Substitutions in a nanobody against the acetolactate synthase small subunit

The starting design is a 117-residue nanobody with no dependable placement on its target, the small subunit of acetolactate synthase from Gammaproteobacteria. Every structure and outcome described here is computed, and none is measured.

Target sequence: MRRILSVLLENESGALSRVIGLFSQRGYNIESLTVAPTDDPTLSRMTIQTVGDEKVLEQIEKQLHKLVDVLRVSELGQGAHVRGKSCW

Starting nanobody: QVQLVESGGGLVQAGGSLRLSCAASGISLKRFSVAWYRQDPGKQRALVARISRKGRIYYDDSVKGRFTISRDNAKNTVHLQMNSLKPEDTAVYYCNALGRRGPGEYWGQGTQVTVSS

The predicted pose of the binder on its target:
């Protein structure tokens, strides 16, 4: 039940901390987390490997979207692996 | 129906100015990170400028000091003021809007900018 989330973030002070805090506060698993630049230096991509079923992943996505700095959340391996703007 | 429509392109002599506009319908641009991209024939689109939802602005180094991106939420538009234009600024310019929900990304049809020497 390993799941991989791609999170597109606006580069804002505290954005990374807020995502990590959300996972910690709710006890969501983080197996790994990587932050990388995008073609747009105002945007960063965070890749999170976590463990959970579909219900847990849905909750993680909903909670991430409540964060003001999060633009998009998508799961890798669900056909959202296209390079380009629509799959951030 | 979401639509982004660019305008303000055209032919101008080197050293001149143009003001590009991106007008949106079906979405409120205040909720979007909005950018201008350019495309040269046979190449991928390249970021020229972006204004975030919170008003932070980025410019590509090649246009800093010459171009100004601005947002007018009341008119639901974003502009690119292009000053001191050079022949190498010649390209098709596209408006791009990135948001949080739905498809999340929208593009306009593009507007041609041609700078003659």
């Amino acid at each position: 039940m390993r799941r991989i989330l791609s999170v597109l973030l606006e580069n804002e002070s505290g954005a990374l901390s807020r995502v990590i805090g959300l996972f910690s506060q709710r006890g969501y698993n983080i197996e790994s987390l990587t932050v990388a630049p995008t073609d747009d230096p105002t945007l960063s991509r965070m890749t999170i490997q976590t463990v959970g079923d579909e219900k847990v992943l849905e909750q993680i996505e909903k909670q991430l979207h409540k964060l003001v700095d999060v633009l998009r959340v998508s799961e890798l391996g669900q056909g959202a692996h296209v390079r380009g703007k629509s799959c951030w | 129906q979401v639509q982004l429509v660019e305008s303000g392109g055209g032919l101008v002599q080197a050293g001149g100015s143009l003001r590009l506009s991106c007008a949106a319908s079906g979405i409120s641009l205040k909720r979007f990170s909005v950018a201008w991209y350019r495309q040269d024939p046979g190449k991928q689109r390249a970021l020229v400028a972006r204004i975030s939802r919170k008003g932070r602005i980025y410019y590509d180094d090649s246009v800093k000091g010459r171009f100004t991106i601005s947002r007018d939420n009341a008119k639901n538009t974003v502009h690119l003021q292009m000053n001191s234009l050079k022949p190498e600024d010649t390209a098709v310019y596209y408006c791009n809007a990135l948001g949080r929900r739905g498809p999340g990304e929208y593009w306009g049809q593009g507007t041609q900018v041609t700078v003659s020497s």

Residues are numbered sequentially along each chain, without an antibody numbering scheme. Substitutions are always in the nanobody, whose binding loops are CDR1, CDR2 and CDR3. Each variant is built on and compared with the template, the best design so far, beginning with the starting design.

Variant 1. What happens with Arg50Phe in CDR2 and Leu98Phe and Glu105Leu in CDR3? None of the old residues has a known partner on the target. Result: The set is expected to hurt binding and is dropped. The placement remains uncertain, so no contact explains why trading two charges for hydrophobic groups and enlarging a leucine fares worse.

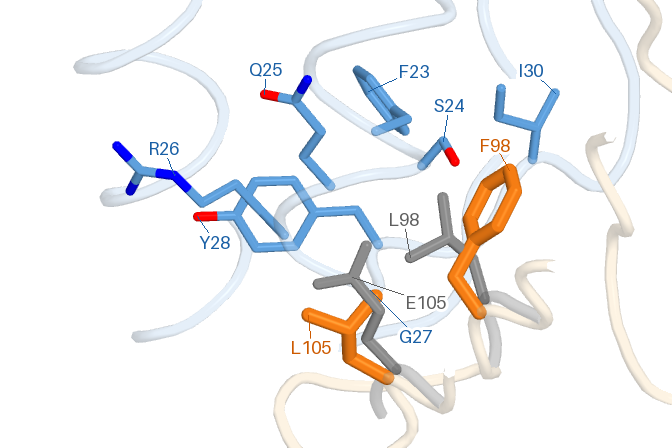
Leu98Phe and Glu105Leu near target Phe23 to Tyr28 and Ile30, with the old binder laid onto the new pose, old side chains in gray, new ones in orange and target residues in blue. Throughout, dashed lines are the polar contacts of just the one model drawn; the text counts only contacts that most of the models share.

Variant 2. How does the nanobody respond to Ser33Tyr in CDR1, Arg50Phe in CDR2 and Gly99Leu in CDR3? The original residues have no established contacts. Result: These substitutions are predicted to be harmful, and the template stays. Bulky hydrophobic or aromatic groups in all three loops yield no reliable pose. Arg50Phe is shared with variant 1, but is tested alone in neither.

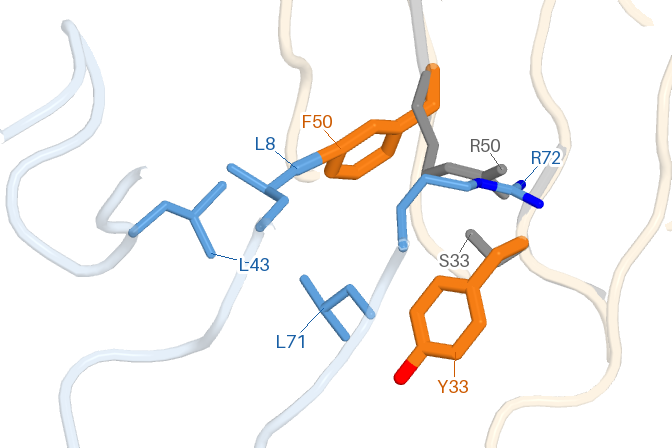
Arg50Phe and Ser33Tyr with target Leu8, Leu43, Leu71 and Arg72, the old binder laid onto the new pose.

Variant 3. What does Tyr58Trp do in CDR2? It puts a larger ring in place of a tyrosine whose partners are unknown. Result: Tryptophan is predicted to be tolerated, ranking about level with the template, and is not kept. The extra aromatic surface does not settle the nanobody on a site.

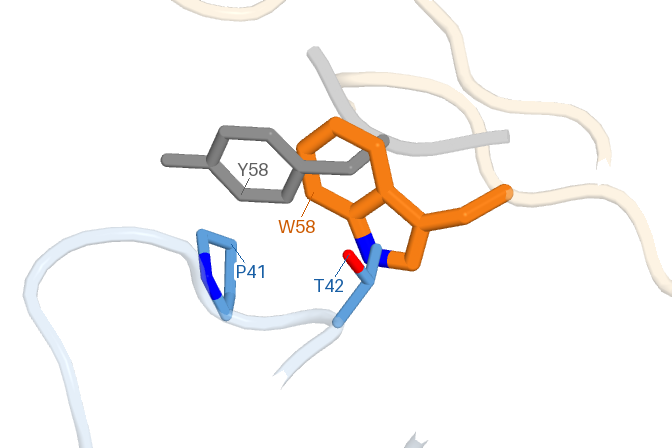
Tyr58Trp beside target Pro41 and Thr42.

Variant 4. What follows from Gly99Ala, Arg101Gly and Gly102Thr, all in CDR3? No contacts can be assigned to the old residues. Result: The combination is predicted to be harmless but brings no gain, so it is left behind. It removes a charge and shifts the loop's flexible points, while the pose stays unresolved.

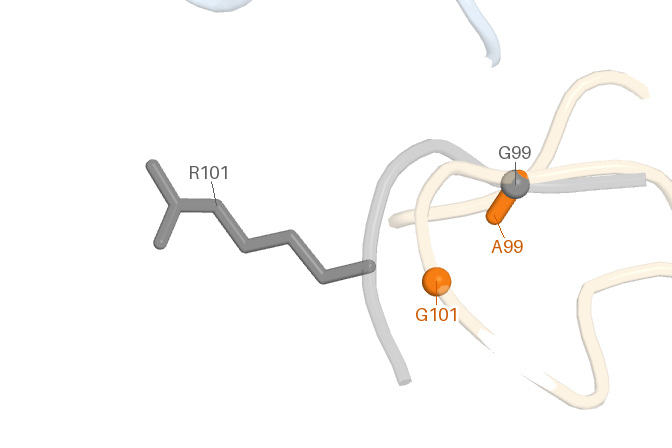
Gly99Ala and Arg101Gly, with no target residue close enough to be drawn.

Variant 5. How do Arg100Pro, Arg101Leu and Pro103Asp affect the design? These CDR3 positions have no trustworthy contacts in the template. Result: The prediction is that they are damaging, and they are discarded. The loop loses two positive charges, gains a negative one and has its rigid proline moved. Without a credible pose, the cause remains open.

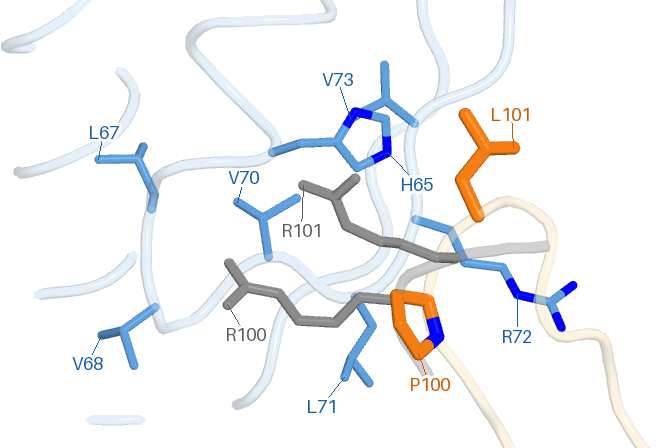
Arg100Pro and Arg101Leu near target His65, Leu67, Val68 and Val70 to Val73.

Variant 6. What comes of Arg50Tyr in CDR2 with Leu98Asn and Arg100Lys in CDR3? What the two arginines and the leucine touch is undetermined. Result: This variant is expected to hurt and is not adopted. Position 50 loses its charge and position 98 becomes polar, but there is no dependable interface against which to judge either.

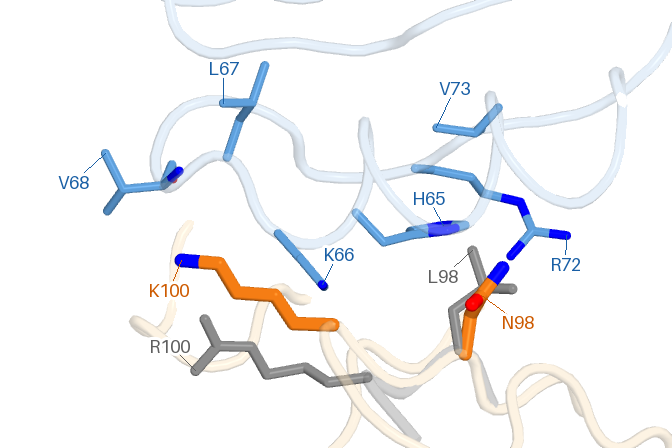
Arg100Lys and Leu98Asn near target His65 to Val68, Arg72 and Val73, the old binder laid onto the new pose.

Variant 7. What is the effect of Arg50Lys and Lys54Tyr in CDR2 together with Gly104Asp in CDR3? The outgoing residues have no defined partners. Result: The trio is predicted to be harmful, leaving the template in place. No clear pose emerges. Keeping a positive charge at position 50 does not prevent a decline here, though either companion substitution could be responsible.

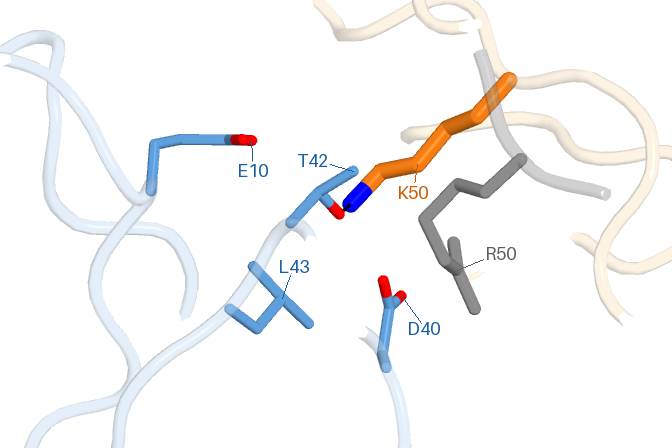
Arg50Lys with target Glu10, Asp40, Thr42 and Leu43.

Variant 8. Does Arg53Met make a difference in CDR2? It replaces an arginine of unknown contacts with a long, uncharged side chain. Result: Methionine is predicted to be harmless, without improving on the template, and is set aside. The nanobody is still unplaced, and this charge appears to matter little in that state.

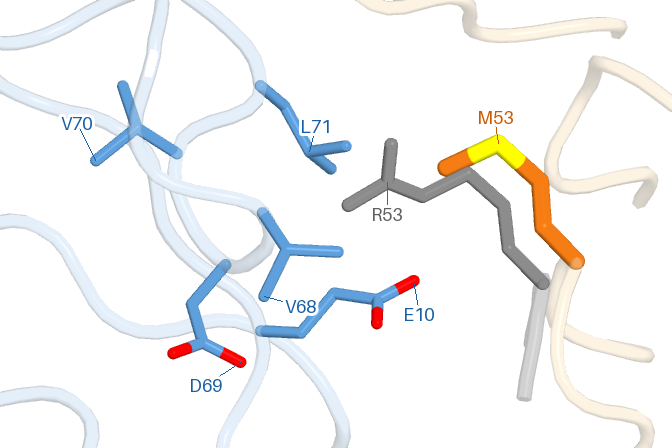
Arg53Met near target Glu10 and Val68 to Leu71.

Variant 9. What about Arg53Lys? The same CDR2 arginine, with no assigned partner, gives way to a residue that keeps its charge. Result: Lysine is predicted to be tolerated, with no real change, and the template is retained. As with methionine, altering this position alone produces no convincing pose.

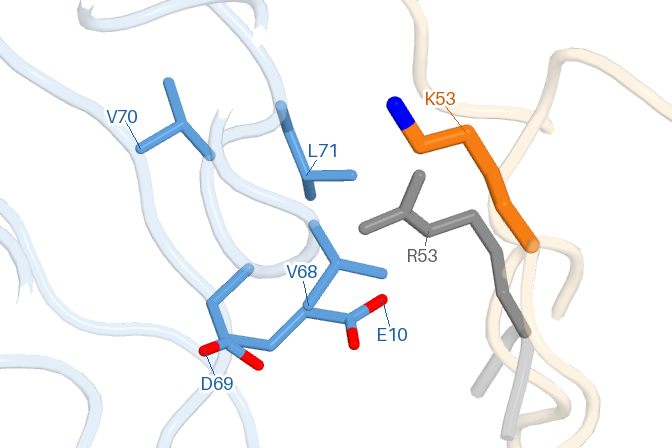
Arg53Lys near target Glu10 and Val68 to Leu71.

Variant 10. How does the design fare with Lys54Arg in CDR2 plus Arg100Pro and Glu105Asp in CDR3? The old side chains have no reliable contacts. Result: Together they are predicted to be harmless, though no better, and are not carried forward. Two of the swaps conserve charge, and the placement remains in doubt.

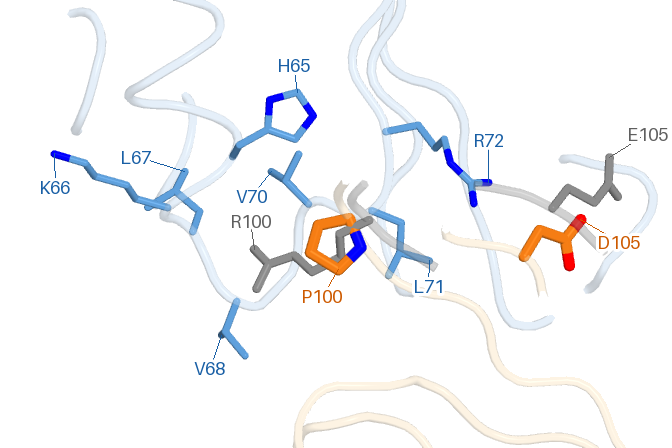
Arg100Pro and Glu105Asp near target His65 to Val68 and Val70 to Arg72.

Variant 11. What do Tyr58Ile in CDR2 and Arg100Leu and Pro103Tyr in CDR3 bring? Partners for the original three are unknown. Result: They are predicted to be damaging and are dropped. Adding hydrophobic and aromatic side chains to CDR3 again gives no firm pose, and contacts offer no explanation for the decline.

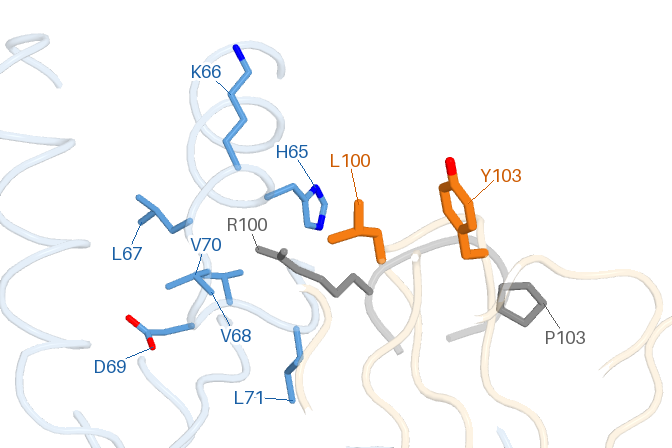
Arg100Leu and Pro103Tyr near target His65 to Leu71.

Variant 12. What happens when Tyr58His in CDR2 joins Gly99Ser and Arg101Ser in CDR3? None of the replaced residues has a settled contact. Result: These polar substitutions are expected to hurt, so the starting design remains the template. With the pose still uncertain, the loss cannot be traced to one position.

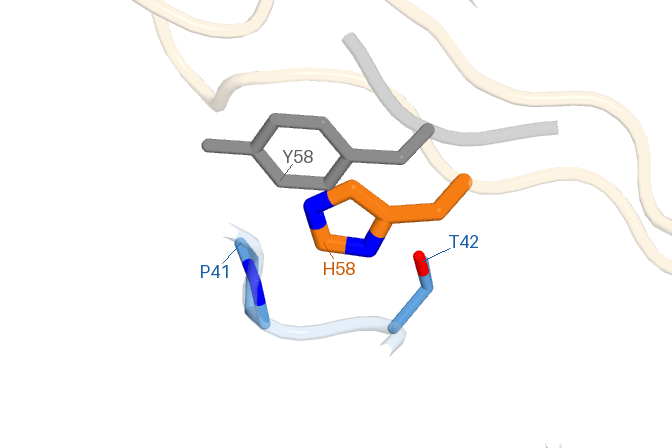
Tyr58His beside target Pro41 and Thr42.

Variant 13. What is the effect of Arg53Lys, Lys54Arg and Arg56Thr, all in CDR2? The three basic residues being replaced have no identified partners. Result: The set is predicted to be highly advantageous and becomes the template. The nanobody now has a defined pose. Lys53 hydrogen-bonds through its backbone to target Glu10, bonds to the backbone of target Val68, and rests against Val68 and Leu71. Arg54 forms a salt bridge with target Asp69 and lies against Glu12 and Val68, although the target's positive Arg18 is close by. Thr56 hydrogen-bonds to target Glu12.

A plausible reading is that a short hydroxyl side chain fits beside Glu12 while the longer basic residues reach along the neighbouring target loop. Arg53Lys changes little alone, as does Lys54Arg within variant 10. That points toward Arg56Thr or the combination, but threonine is never tested by itself.

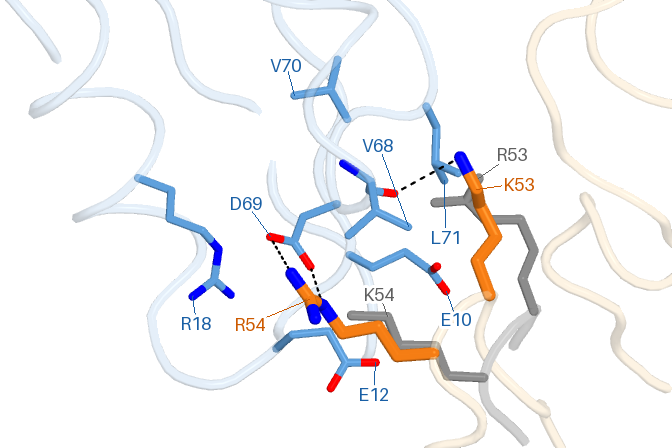
Arg53Lys and Lys54Arg with target Glu10, Glu12, Arg18 and Val68 to Leu71.

Variant 14. How do Ser33Thr in CDR1 and Leu98Met and Gly104Asn in CDR3 affect this template? Ser33 hydrogen-bonds to target Glu10, Leu98 sits against target Leu71, and Gly104 grazes target Arg72. Result: The change is predicted to be severely damaging and is rejected. The defined pose is lost. Threonine's methyl group might crowd the hydrogen bond, methionine might fit Leu71 less well, or the loop might need glycine's freedom. This variant cannot separate those possibilities.

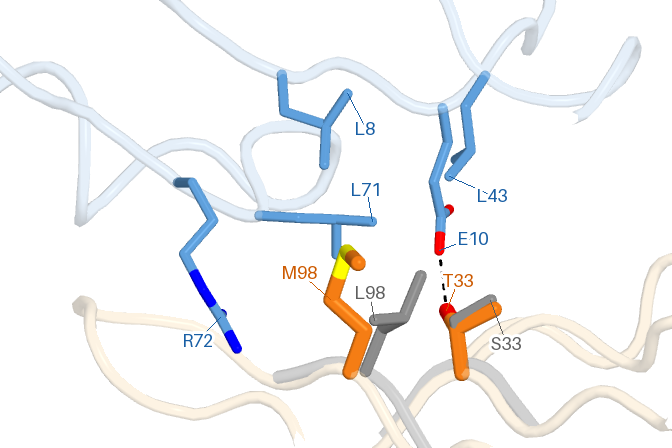
Leu98Met and Ser33Thr with target Leu8, Glu10, Leu43, Leu71 and Arg72.

Variant 15. What does Arg100Gly do in CDR3? The arginine leans on His65, in a helix of the target. Result: Glycine is expected to help, and this variant becomes the template. Position 100 gives up the His65 contact and only brushes target Leu71, so added contact does not explain the gain. Glycine may let the loop relax, or may remove an awkward positive charge from a region that includes target Arg72. The earlier proline, lysine and leucine replacements do not test this, since all came with other changes and lacked a dependable pose.

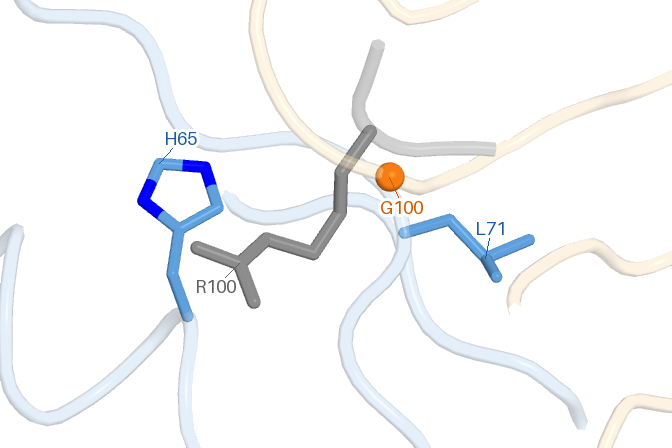
Arg100Gly with target His65 and Leu71.

Variant 16. What follows from Gly102Thr, Pro103Asp and Glu105Asn in CDR3? Gly102 has no consistent target contact, Pro103 lightly meets target Arg72, and Glu105 forms a salt bridge with that arginine. Result: The group is predicted to be helpful and is kept. Asp103 lies against target His65 and Arg72 and hydrogen-bonds to His65. It also bonds through its own backbone to Arg72, and to the backbone of target Val73. Asn105 only skims Arg72, and Thr102 has no regular partner.

The new bonds at position 103 probably outweigh the lost salt bridge, since aspartate's backbone can donate a hydrogen bond that proline's cannot. No substitution is isolated, however. Pro103Asp also appears in the poorer variant 5, so any benefit seems to depend on its surroundings.

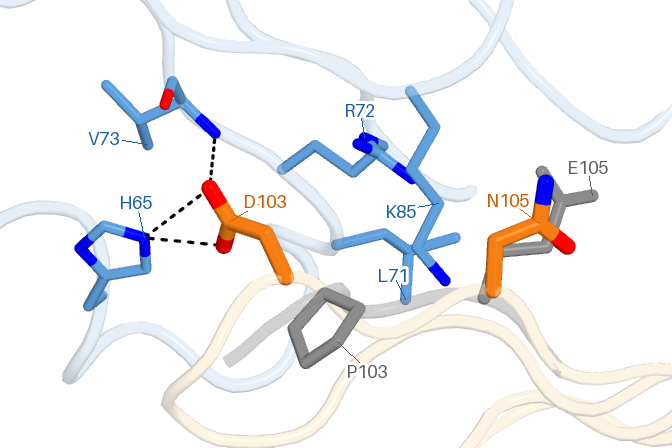
Pro103Asp and Glu105Asn with target His65, Leu71, Arg72, Val73 and Lys85, the old binder laid onto the new pose.

The best design overall is variant 16, carrying Arg53Lys, Lys54Arg, Arg56Thr, Arg100Gly, Gly102Thr, Pro103Asp and Glu105Asn. It is predicted to bind far better than the starting design, although confidence in its interface is only moderate.

Final nanobody: QVQLVESGGGLVQAGGSLRLSCAASGISLKRFSVAWYRQDPGKQRALVARISKRGTIYYDDSVKGRFTISRDNAKNTVHLQMNSLKPEDTAVYYCNALGGRTDGNYWGQGTQVTVSS

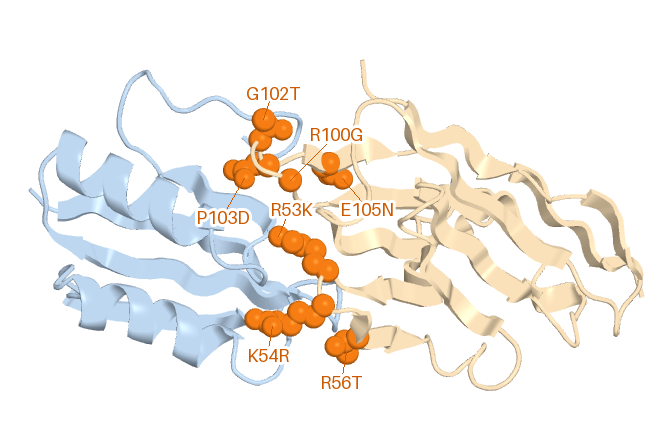
The whole final complex, with the target in pale blue, the binder in pale orange and side chains that differ from the start as orange spheres.

What does this target want from a binder? At the target's acidic Glu10, Glu12 and Asp69, the predictions favor small hydrogen-bonding residues alongside long basic ones. Nanobody Ser33 meets Glu10, Ser52 and Thr56 meet Glu12, and Arg54 pairs with Asp69. Lys53 adds backbone-mediated bonds to Glu10 and Val68.

At the target loop from Asp40 to Thr42, the model favors a positive charge flanked by aromatic and hydrophobic groups. Nanobody Arg50 forms a salt bridge with Asp40 and hydrogen-bonds to Thr42, while Tyr58 covers Pro41 and Thr42. From the framework, Tyr37 bonds to Asp40 and Leu47 rests on Pro41. Every variant replacing Arg50 ranks lower, though always with other changes and without a reliable pose.

Along the target's strand from Leu71 to Val73 and the nearby His65, the predictions favor nanobody Leu98 against Leu71, glycine at position 100, and a short polar residue such as Asp103 that can use both side chain and backbone. They argue against restoring arginine at position 100, against changing Ser33, Leu98 and Gly104 together even modestly, and against counting on hydrophobic bulk to create a binding site.